Side-chain replacements in a minibinder against pyrimidine-nucleoside phosphorylase

The starting design was a 64-residue minibinder that laid two helices across a largely helical patch of a pyrimidine-nucleoside phosphorylase from Burkholderiales. All structures and binding outcomes described here were computed, and none came from an experiment.

Target sequence: MSQAAGPTHELWDSEPYSGPAARRAIALARAWTAEASRALAWESTRVVDRHGLDRFPGHRTTPIVAAIVAAAGATMPHFSLRSGAGTWSSADSMATLTGVELDRATAAIITSREGMCVARADAAGVATNVPWSPTADDASLVASALSRRVAAGVGSLLVNVTVGRGTGVPDDERFHRLQALLRAVGAAVGVQVRVARSAGTQPVGLGIGPAPEAMDVLAVLRGAAAAPVDLRMHALAEAGLLLEMCGASRPGHGELDAWRLLDSGAAWGRFQALCEAQGGMREPTLAPIAETITAEHAGHVRSLDGAHVQRVAVLAGAAQGAGAGVVLHARIGERVHRGQPLFTVHAASRQCLTAVTDDLRRAPLISVDDVSTATLAEPQDMH

Starting design: MREYVDIEELERDLEYYRKMLRRAKKHLSEKQYQRLLQLIKRFFRDEYGVEVSDGDNLDYRFLN

A model of the two together, with the target as the first chain:
């Protein structure tokens, strides 16, 4: 005797951002959490993580944030899903530096001792049955992100969403939908969620690909003069928010605390100790076949398309873990001289380099305005 | 706020952040530098009850 006794199921979704998508996301998150191994548990009450929802190229923030928050005495057990075609994760970049295949017991020991890990989710039993797809709907993306954090024992999660033309989140409508789902699922599964928005105007950092991005991480942690300032500032802001969210920093003091931990070398020391604990520390190796593209004329960098640089890195072999990818030498708005390096492609093979060259022939990856007052005399003289 | 301020501790912190600002000035945009300065000003207000000046000299006066 089936009685639709009214709105019993609807009472679960009485919060402001509730609805069918939120109910489905919550149900998925709970189901996928139940399929994982028993959740990791920590003696620390300050267990944090961060997530980049949109998979925008570069932006290898996670290992830097983890080192900072671990140096502050917080705990950051970070587990990356294995990447689909044309993408790579924090664990893929870490794999260029150390071992990332940690079983559950090993991940627990290392994280308890070092305050962090960066490892593969399936190896640790954190997400063995959770599907991932680059075309997954919003509810599935949110459920995957949150169920993984429940399984890892994370109490506070910062989610960065990169918004802009040419990103996976092209407009405010999708951003607000994702934010609403993230809040609803977080509340339902007991994870404190904060959502950060960042501009998708160009890649953050200089490296695109597992090894070039690991080089960015090392440069920032070591305090190298050439370290990408935008990546450092992103990592400091995110770490600061996480420290305040978990109570390791006073409200309003988290970002300056993060600055001190990075500037003093404490975060670098924590990162080295982690890499030793995960199997020993290596230097990342770039693919040996390299070509540097230079500016054809003086001017200002007008464009640097994130989707295009991602495609070039994939064509170079970055998704196969061969040290392939792109290293950027110029940023939007920067003045460059004729012959000045714009970017270097590191290709896994000559076949990969040929594919890159063919792609670049169709359109330049970085465009430079050809506008000097000396070269813009009269229109008939410019041809 | 403490009944007493340890002047040696205050001066040590001031010198630490003066050095940080001078290093950062070489690499940060003006907007990023001003953000760092605002974080430092908040630190001194909350920890010592002092207001520090704009710029990397961090001249200060006690608040009441």
């Amino acid at each position: 005797m089936s009685q639709a006794a009214g709105p019993t199921h609807e009472l679960w979704d009485s919060e402001p951002y509730s609805g069918p998508a939120a109910r489905r996301a919550i149900a998925l998150a709970r189901a996928w959490t139940a399929e994982a191994s028993r959740a990791l548990a920590w003696e620390s009450t300050r267990v944090v993580d961060r997530h980049g929802l949109d998979r925008f190229p570069g932006h290898r923030t996670t290992p830097i944030v983890a080192a900072i928050v671990a140096a502050a005495g917080a705990t950051m057990p970070h587990f990356s899903l294995r990447s689909g075609a044309g993408t790579w994760s924090s664990a893929d970049s870490m794999a260029t530096l150390t071992g990332v295949e940690l079983d559950r017991a090993t991940a627990a020991i290392i994280t308890s001792r070092e305050g962090m890990c960066v490892a593969r989710a399936d190896a640790a039993g954190v997400a063995t049955n959770v599907p991932w797809s680059p075309t997954a709907d919003d509810a599935s993306l949110v459920a995957s992100a949150l169920s993984r954090r429940v399984a890892a024992g994370v109490g506070s999660l910062l989610v960065n969403v990169t918004v802009g033309r040419g990103t996976g989140v092209p407009d405010d409508e999708r951003f607000h939908r994702l934010q609403a789902l993230l809040r609803a699922v977080g509340a339902a599964v007991g994870v404190q969620v904060r959502v950060a928005r960042s501009a998708g105007t160009q890649p953050v950092g200089l490296g695109i690909g597992p090894a070039p991005e690991a080089m960015d991480v090392l440069a920032v942690l070591r305090g190298a003069a050439a370290a990408p300032v935008d990546l450092r500032m992103h990592a400091l802001a995110e770490a600061g928010l996480l420290l305040e969210m978990c109570g390791a920093s006073r409200p309003g003091h988290g970002e300056l605390d993060a600055w001190r931990l990075l500037d003093s070398g404490a975060a670098w020391g924590r990162f080295q100790a982690l890499c030793e604990a995960q199997g020993g520390m290596r230097e990342p190796t770039l693919a040996p076949i390299a070509e540097t593209i230079t500016a054809e004329h003086a001017g200002h960098v007008r464009s640097l398309d994130g989707a295009h640089v991602q495609r070039v890195a994939v064509l170079a072999g970055a998704a196969q873990g061969a040290g392939a990818g792109v290293v950027l030498h110029a940023r939007i708005g920067e003045r460059v001289h004729r012959g000045q390096p714009l970017f270097t492609v590191h290709a896994a093979s000559r076949q990969c380099l040929t594919a890159v060259t063919d792609d670049l022939r169709r359109a330049p990856l970085i465009s430079v305005d050809d506008v000097s007052t000396a070269t813009l005399a009269e229109p008939q003289d410019m041809h | 706020m403490r009944e007493y301020v340890d002047i040696e501790e205050l001066e040590r912190d001031l010198e630490y952040y003066r050095k940080m600002l001078r290093r950062a000035k070489k690499h940060l945009s003006e907007k990023q530098y001003q953000r760092l300065l605002q974080l430092i000003k908040r630190f001194f207000r909350d920890e010592y009850g002092v207001e520090v000046s704009d710029g990397d000299n961090l001249d200060y006066r006690f608040l009441n």

Residues numbered above 200 belong to the target, and all others named here to the binder. The binder's Y17, L39, I40 and F43 gathered around target L256, while M20, L28 and L36 covered target W259. Around this hydrophobic centre, Y16 and R23 in helix 1 made polar contacts with target D263, and R35, D46 and E47 in helix 2 paired with target E255, H253 and R250, respectively. This design served as the first lead.

1. M20K replaced a helix 1 methionine that lay against target W259 and D263. The variant was predicted to perform far worse against the target than the current lead. It could not be placed reliably, so its contacts were unknown. A charged amine was probably costly to bury beside the tryptophan, even with an aspartate nearby.

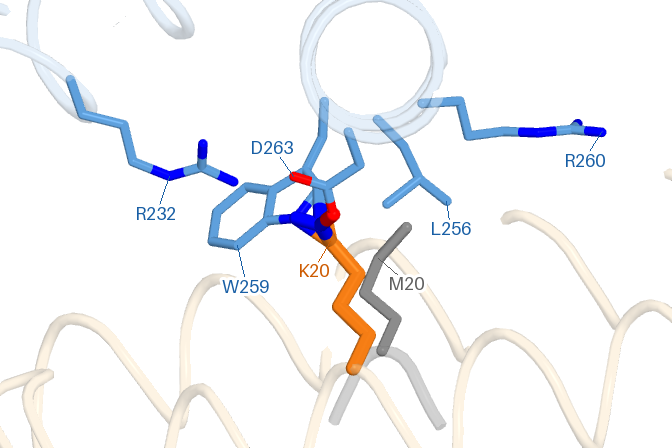
M20K beside target L256, W259, R260 and D263, with the old side chain in gray, the new one in orange and target residues in blue. These views use one predicted model apiece and draw its polar contacts as dashes; the description keeps to bonds found in a majority of the models.

2. A24I enlarged a helix 1 alanine that only grazed target W259. The prediction was that binding would improve, and this design became the current lead. I24 rested against W259, suggesting that the larger nonpolar side chain filled space beside the indole ring that a methyl group could not.

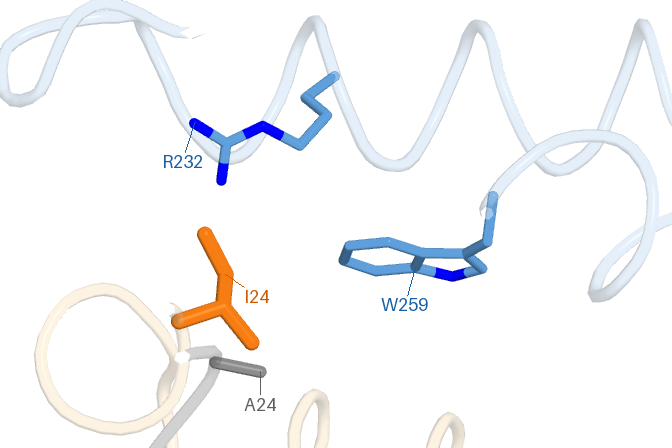
A24I with target R232 and W259.

3. Y17L+H27Y+E47I changed a tyrosine lying on target L256, a histidine at the fringe of A225, V229 and R232, and the glutamate paired with R250. In silico, the combination lowered affinity. Y27 met A225 and I47 lay against R250 and H253, but the E47 salt bridge was gone, L17 hardly reached L256, and L39 lost its contact there. Thinner coverage of L256 may have outweighed new polar contacts from D13 and Y16, although no replacement was isolated.

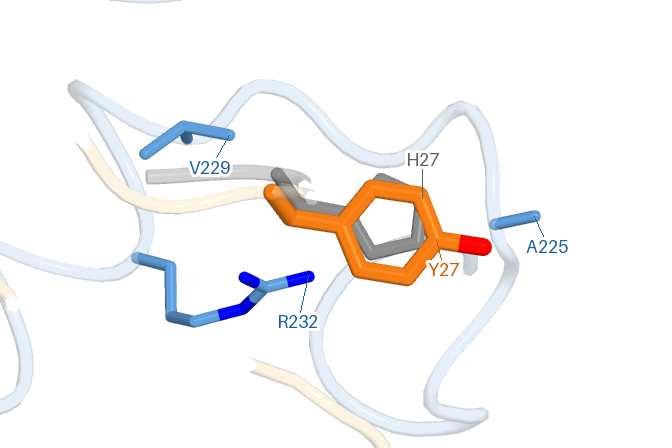
H27Y with target A225, V229 and R232.

4. I40T altered a helix 2 isoleucine in contact with target L256. Introducing it lowered the predicted affinity. T40 only brushed L256, and a new salt bridge between D13 and target R260 did not compensate. The smaller, more polar threonine was probably a poorer partner for the leucine.

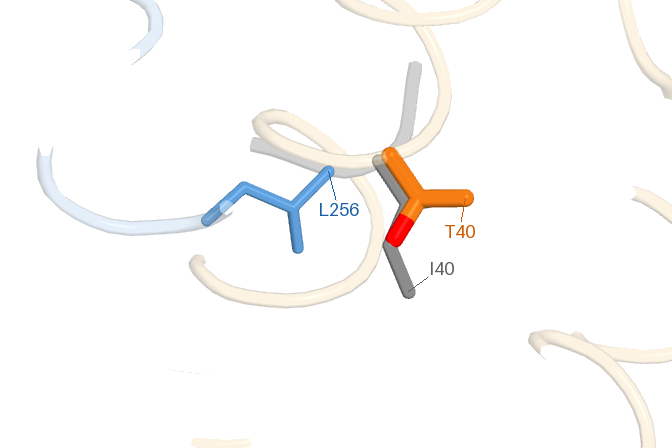
I40T with target L256.

5. D46E lengthened the helix 2 aspartate that sat against target H253 and hydrogen-bonded to it. Computed affinity showed a large decline from the current lead. The contacts did not explain this, since E46 kept both interactions and added a salt bridge to R250.

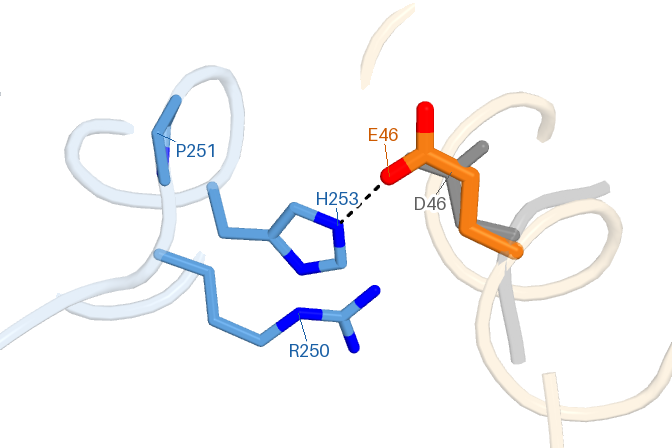
D46E with target R250, P251 and H253.

6. L36Q put an amide in place of the helix 2 leucine resting on target W259. It was a major setback for modelled binding. Q36 touched M233 and W259 and hydrogen-bonded to E255, but M20 and R23 lost their hold on D263, and Q32 left M233. A polar group in the hydrophobic centre appeared to unsettle the neighbouring contacts, despite gains at D13 and Y16.

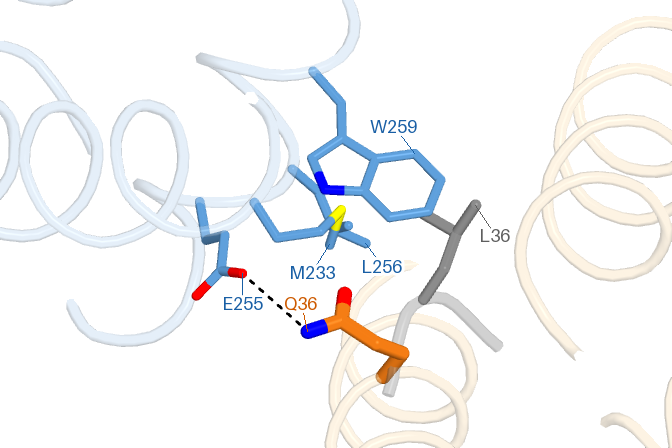
L36Q with target M233, E255, L256 and W259.

7. E47S shortened the helix 2 glutamate that formed a salt bridge with target R250. This variant was predicted to perform on par with the current lead and was not carried forward. S47 made only glancing contact with R250 and H253. The bridge therefore seemed to contribute little, as is common for ion pairs exposed to water.

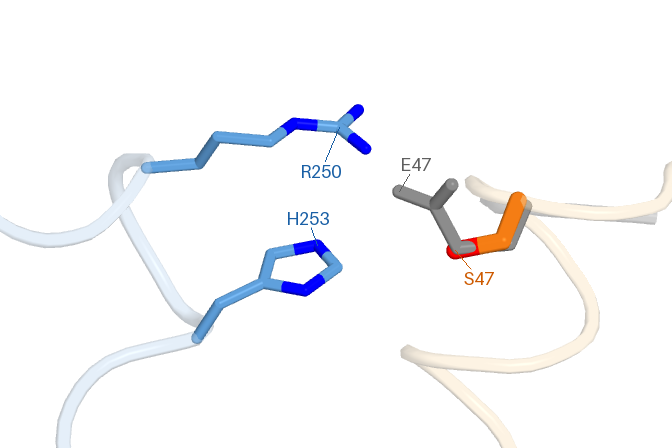
E47S with target R250 and H253.

8. I40E placed an acid where isoleucine met target L256. With this replacement, binding was expected to be severely compromised. No dependable bound arrangement emerged. Together with I40T, the result suggested that this position needed nonpolar character and tolerated a charge even less than a hydroxyl.

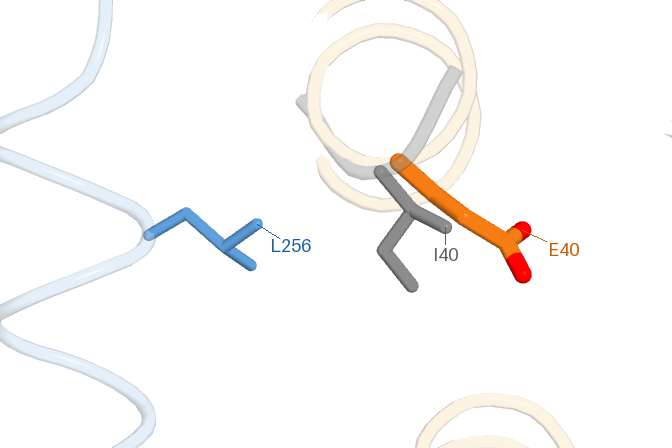
I40E with target L256, the variant superimposed on the earlier design's pose.

9. I24A+H27K+E30K removed the isoleucine on target W259 and changed both the histidine near A225 and a helix 2 glutamate with no lasting target contact. In silico, affinity was about the same, and the lead kept I24. A24 lost W259, K27 hydrogen-bonded to the backbone of A225, and K30 stayed clear of the target. L28 took over from Q32 at M233, while Y16 and M20 lost contacts with D263. The new hydrogen bond may have offset the losses, but the effects could not be separated.

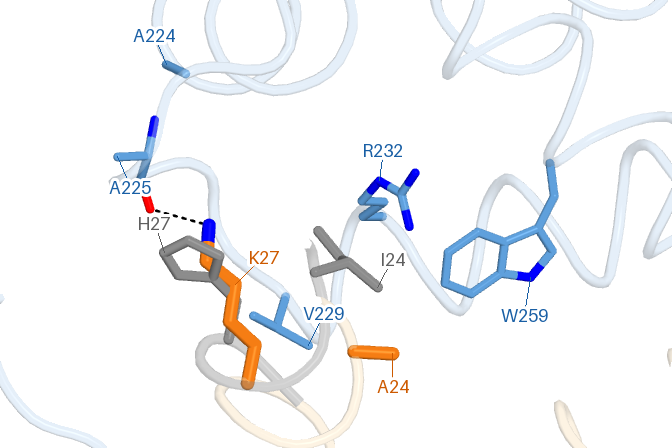
H27K and I24A with target A225, V229, R232 and W259.

10. D46Y exchanged the aspartate hydrogen-bonded to target H253 for an aromatic residue. Introducing it sharply lowered the predicted affinity. Y46 lay against R250 and H253 without the hydrogen bond. Because glutamate had kept that bond and also fared badly, the short reach of aspartate was the likelier requirement.

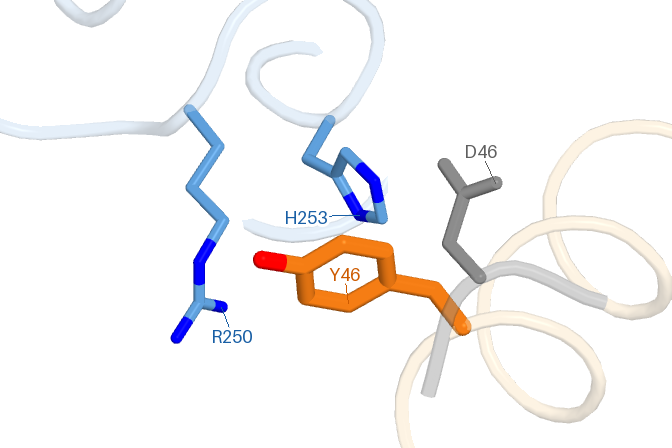
D46Y with target R250 and H253.

11. Y16N+L36Q+E47R replaced the tyrosine contacting target R260 and D263, the leucine on W259 and the glutamate paired with R250. Computed affinity fell far below that of the current lead, and the binder found no well-defined position on the target. L36Q had been highly unfavourable alone and could have sufficed. Losing the Y16 ring and placing an arginine near R250 may have added to the cost.

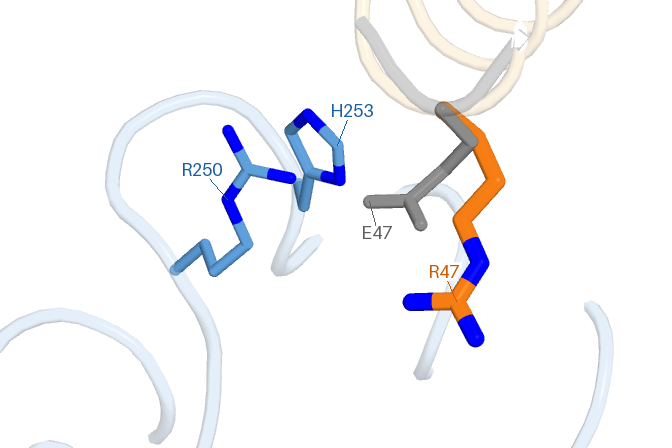
E47R with target R250 and H253, the variant superimposed on the earlier design's pose.

12. Q32I+I40Y+F43V changed three helix 2 residues, the first touching target M233 and the others L256. Together they were a large setback for predicted binding. I32 kept M233, V43 touched H253 and L256, and D13 paired with R260, but Y40 scarcely met L256 and L39 came away from it. The tyrosine may have fitted poorly where isoleucine had sat, though it was not tested alone.

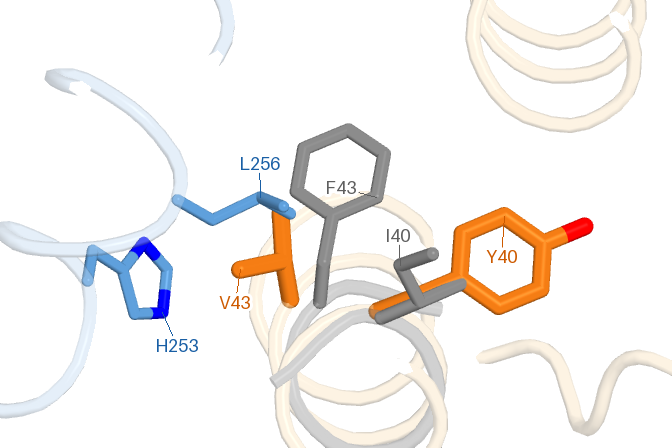
F43V and I40Y with target H253 and L256.

13. L36V+R42Y+E47G altered the helix 2 residues contacting target W259, G252 and R250, respectively. The variant was predicted to perform worse than the current lead. V36 still reached W259, Y42 lay on G252 and H253, and D46 took up the salt bridge to R250 as G47 lost contact. The contacts offered no clear cause, although valine and glycine both favour helices less than the residues they replaced.

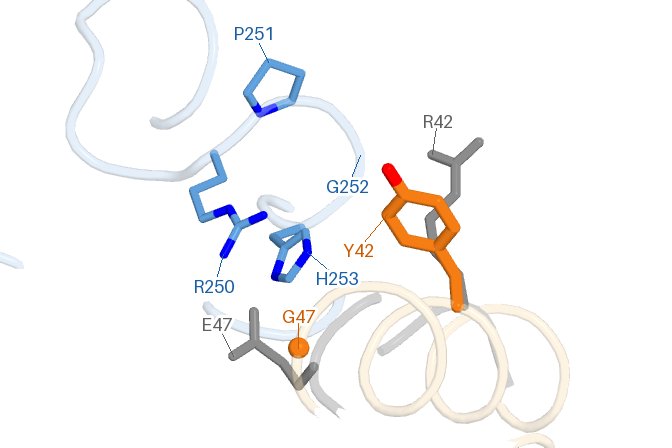
R42Y and E47G with target R250, P251, G252 and H253.

14. M20L+I24H+H27R changed three helix 1 residues, which in the current lead touched target D263, rested on W259 and skirted A225, V229 and R232, respectively. Binding was expected to improve, and this design became the current lead. L20 contacted both W259 and D263, H24 stayed on W259, and R27 settled against A225 despite the nearby positive charge of R232. Fuller coverage of the tryptophan and the adjacent loop was a plausible reason, but the gain belonged to the three replacements jointly.

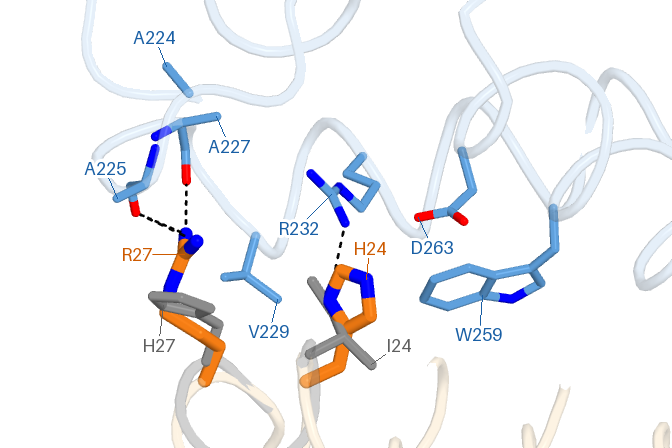
H27R and I24H with target A225, V229, R232, W259 and D263.

15. H24L+R27W+L39N replaced the residues on target W259 and A225, along with the helix 2 leucine spanning E255 and L256. In silico, affinity dropped steeply. L24 and W27 kept their predecessors' packing partners, whereas N39 retained only L256, and Y16 no longer rested on R260. A polar amide beside L256 was a likely cause, although the other two replacements could not be excluded.

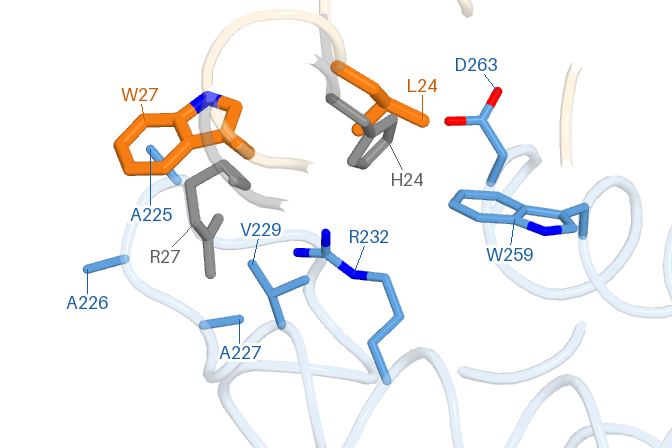
R27W and H24L with target A225, V229, R232, W259 and D263.

16. Y16F+F43G+F62I changed the tyrosine that lay on target R260 and hydrogen-bonded to D263, the phenylalanine on L256, and a strand residue with no stable target contact. Introducing them left predicted affinity about the same, and the lead was retained. F16 lay against R260, D263 and S264, G43 barely reached H253 and L256, and I62 remained off the target. H24 gained contact with R232 and a hydrogen bond to D263, perhaps balancing the lost packing of R27, I40 and F43.

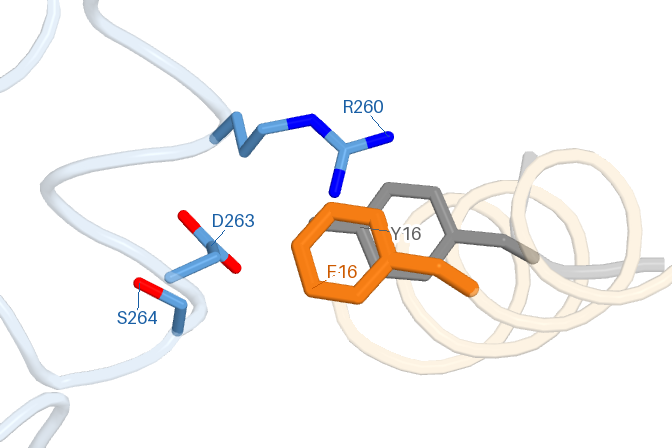
Y16F with target R260, D263 and S264.

The best design overall was design 14, which differed from the start by M20L+A24H+H27R. It was predicted to bind far better than the starting design, and its interface was modelled with confidence.

Final design: MREYVDIEELERDLEYYRKLLRRHKKRLSEKQYQRLLQLIKRFFRDEYGVEVSDGDNLDYRFLN

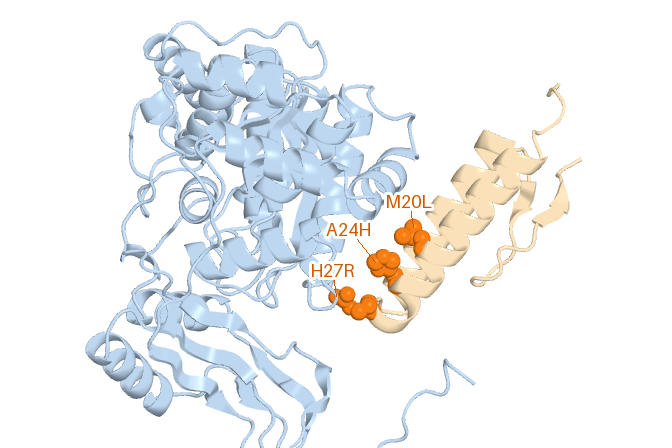
The final complex, with the target in pale blue, the binder in pale orange and the side chains that differ from the start as orange spheres.

The predictions favoured a binder that covered target W259 and L256 with well-fitted, mostly nonpolar side chains. At W259, this meant leucine or methionine at binder position 20, leucine at 36, and a residue larger than alanine at 24, either isoleucine or, alongside L20 and R27, histidine. At L256, it meant isoleucine at 40 and, on the evidence of combined replacements only, Y17 and L39. At the rim, aspartate was strongly preferred at 46, facing target H253. The salt bridges from R23 to D263 and from R35 to E255 were present in the final design but never tested directly, while E47 appeared dispensable, as did the Y16 hydroxyl and the F43 ring in one combination. The predictions argued against lysine at 20, polar or charged side chains at 36 and 40, and longer ones at 46, and added salt bridges at the edge did not rescue the designs in which they accompanied such changes.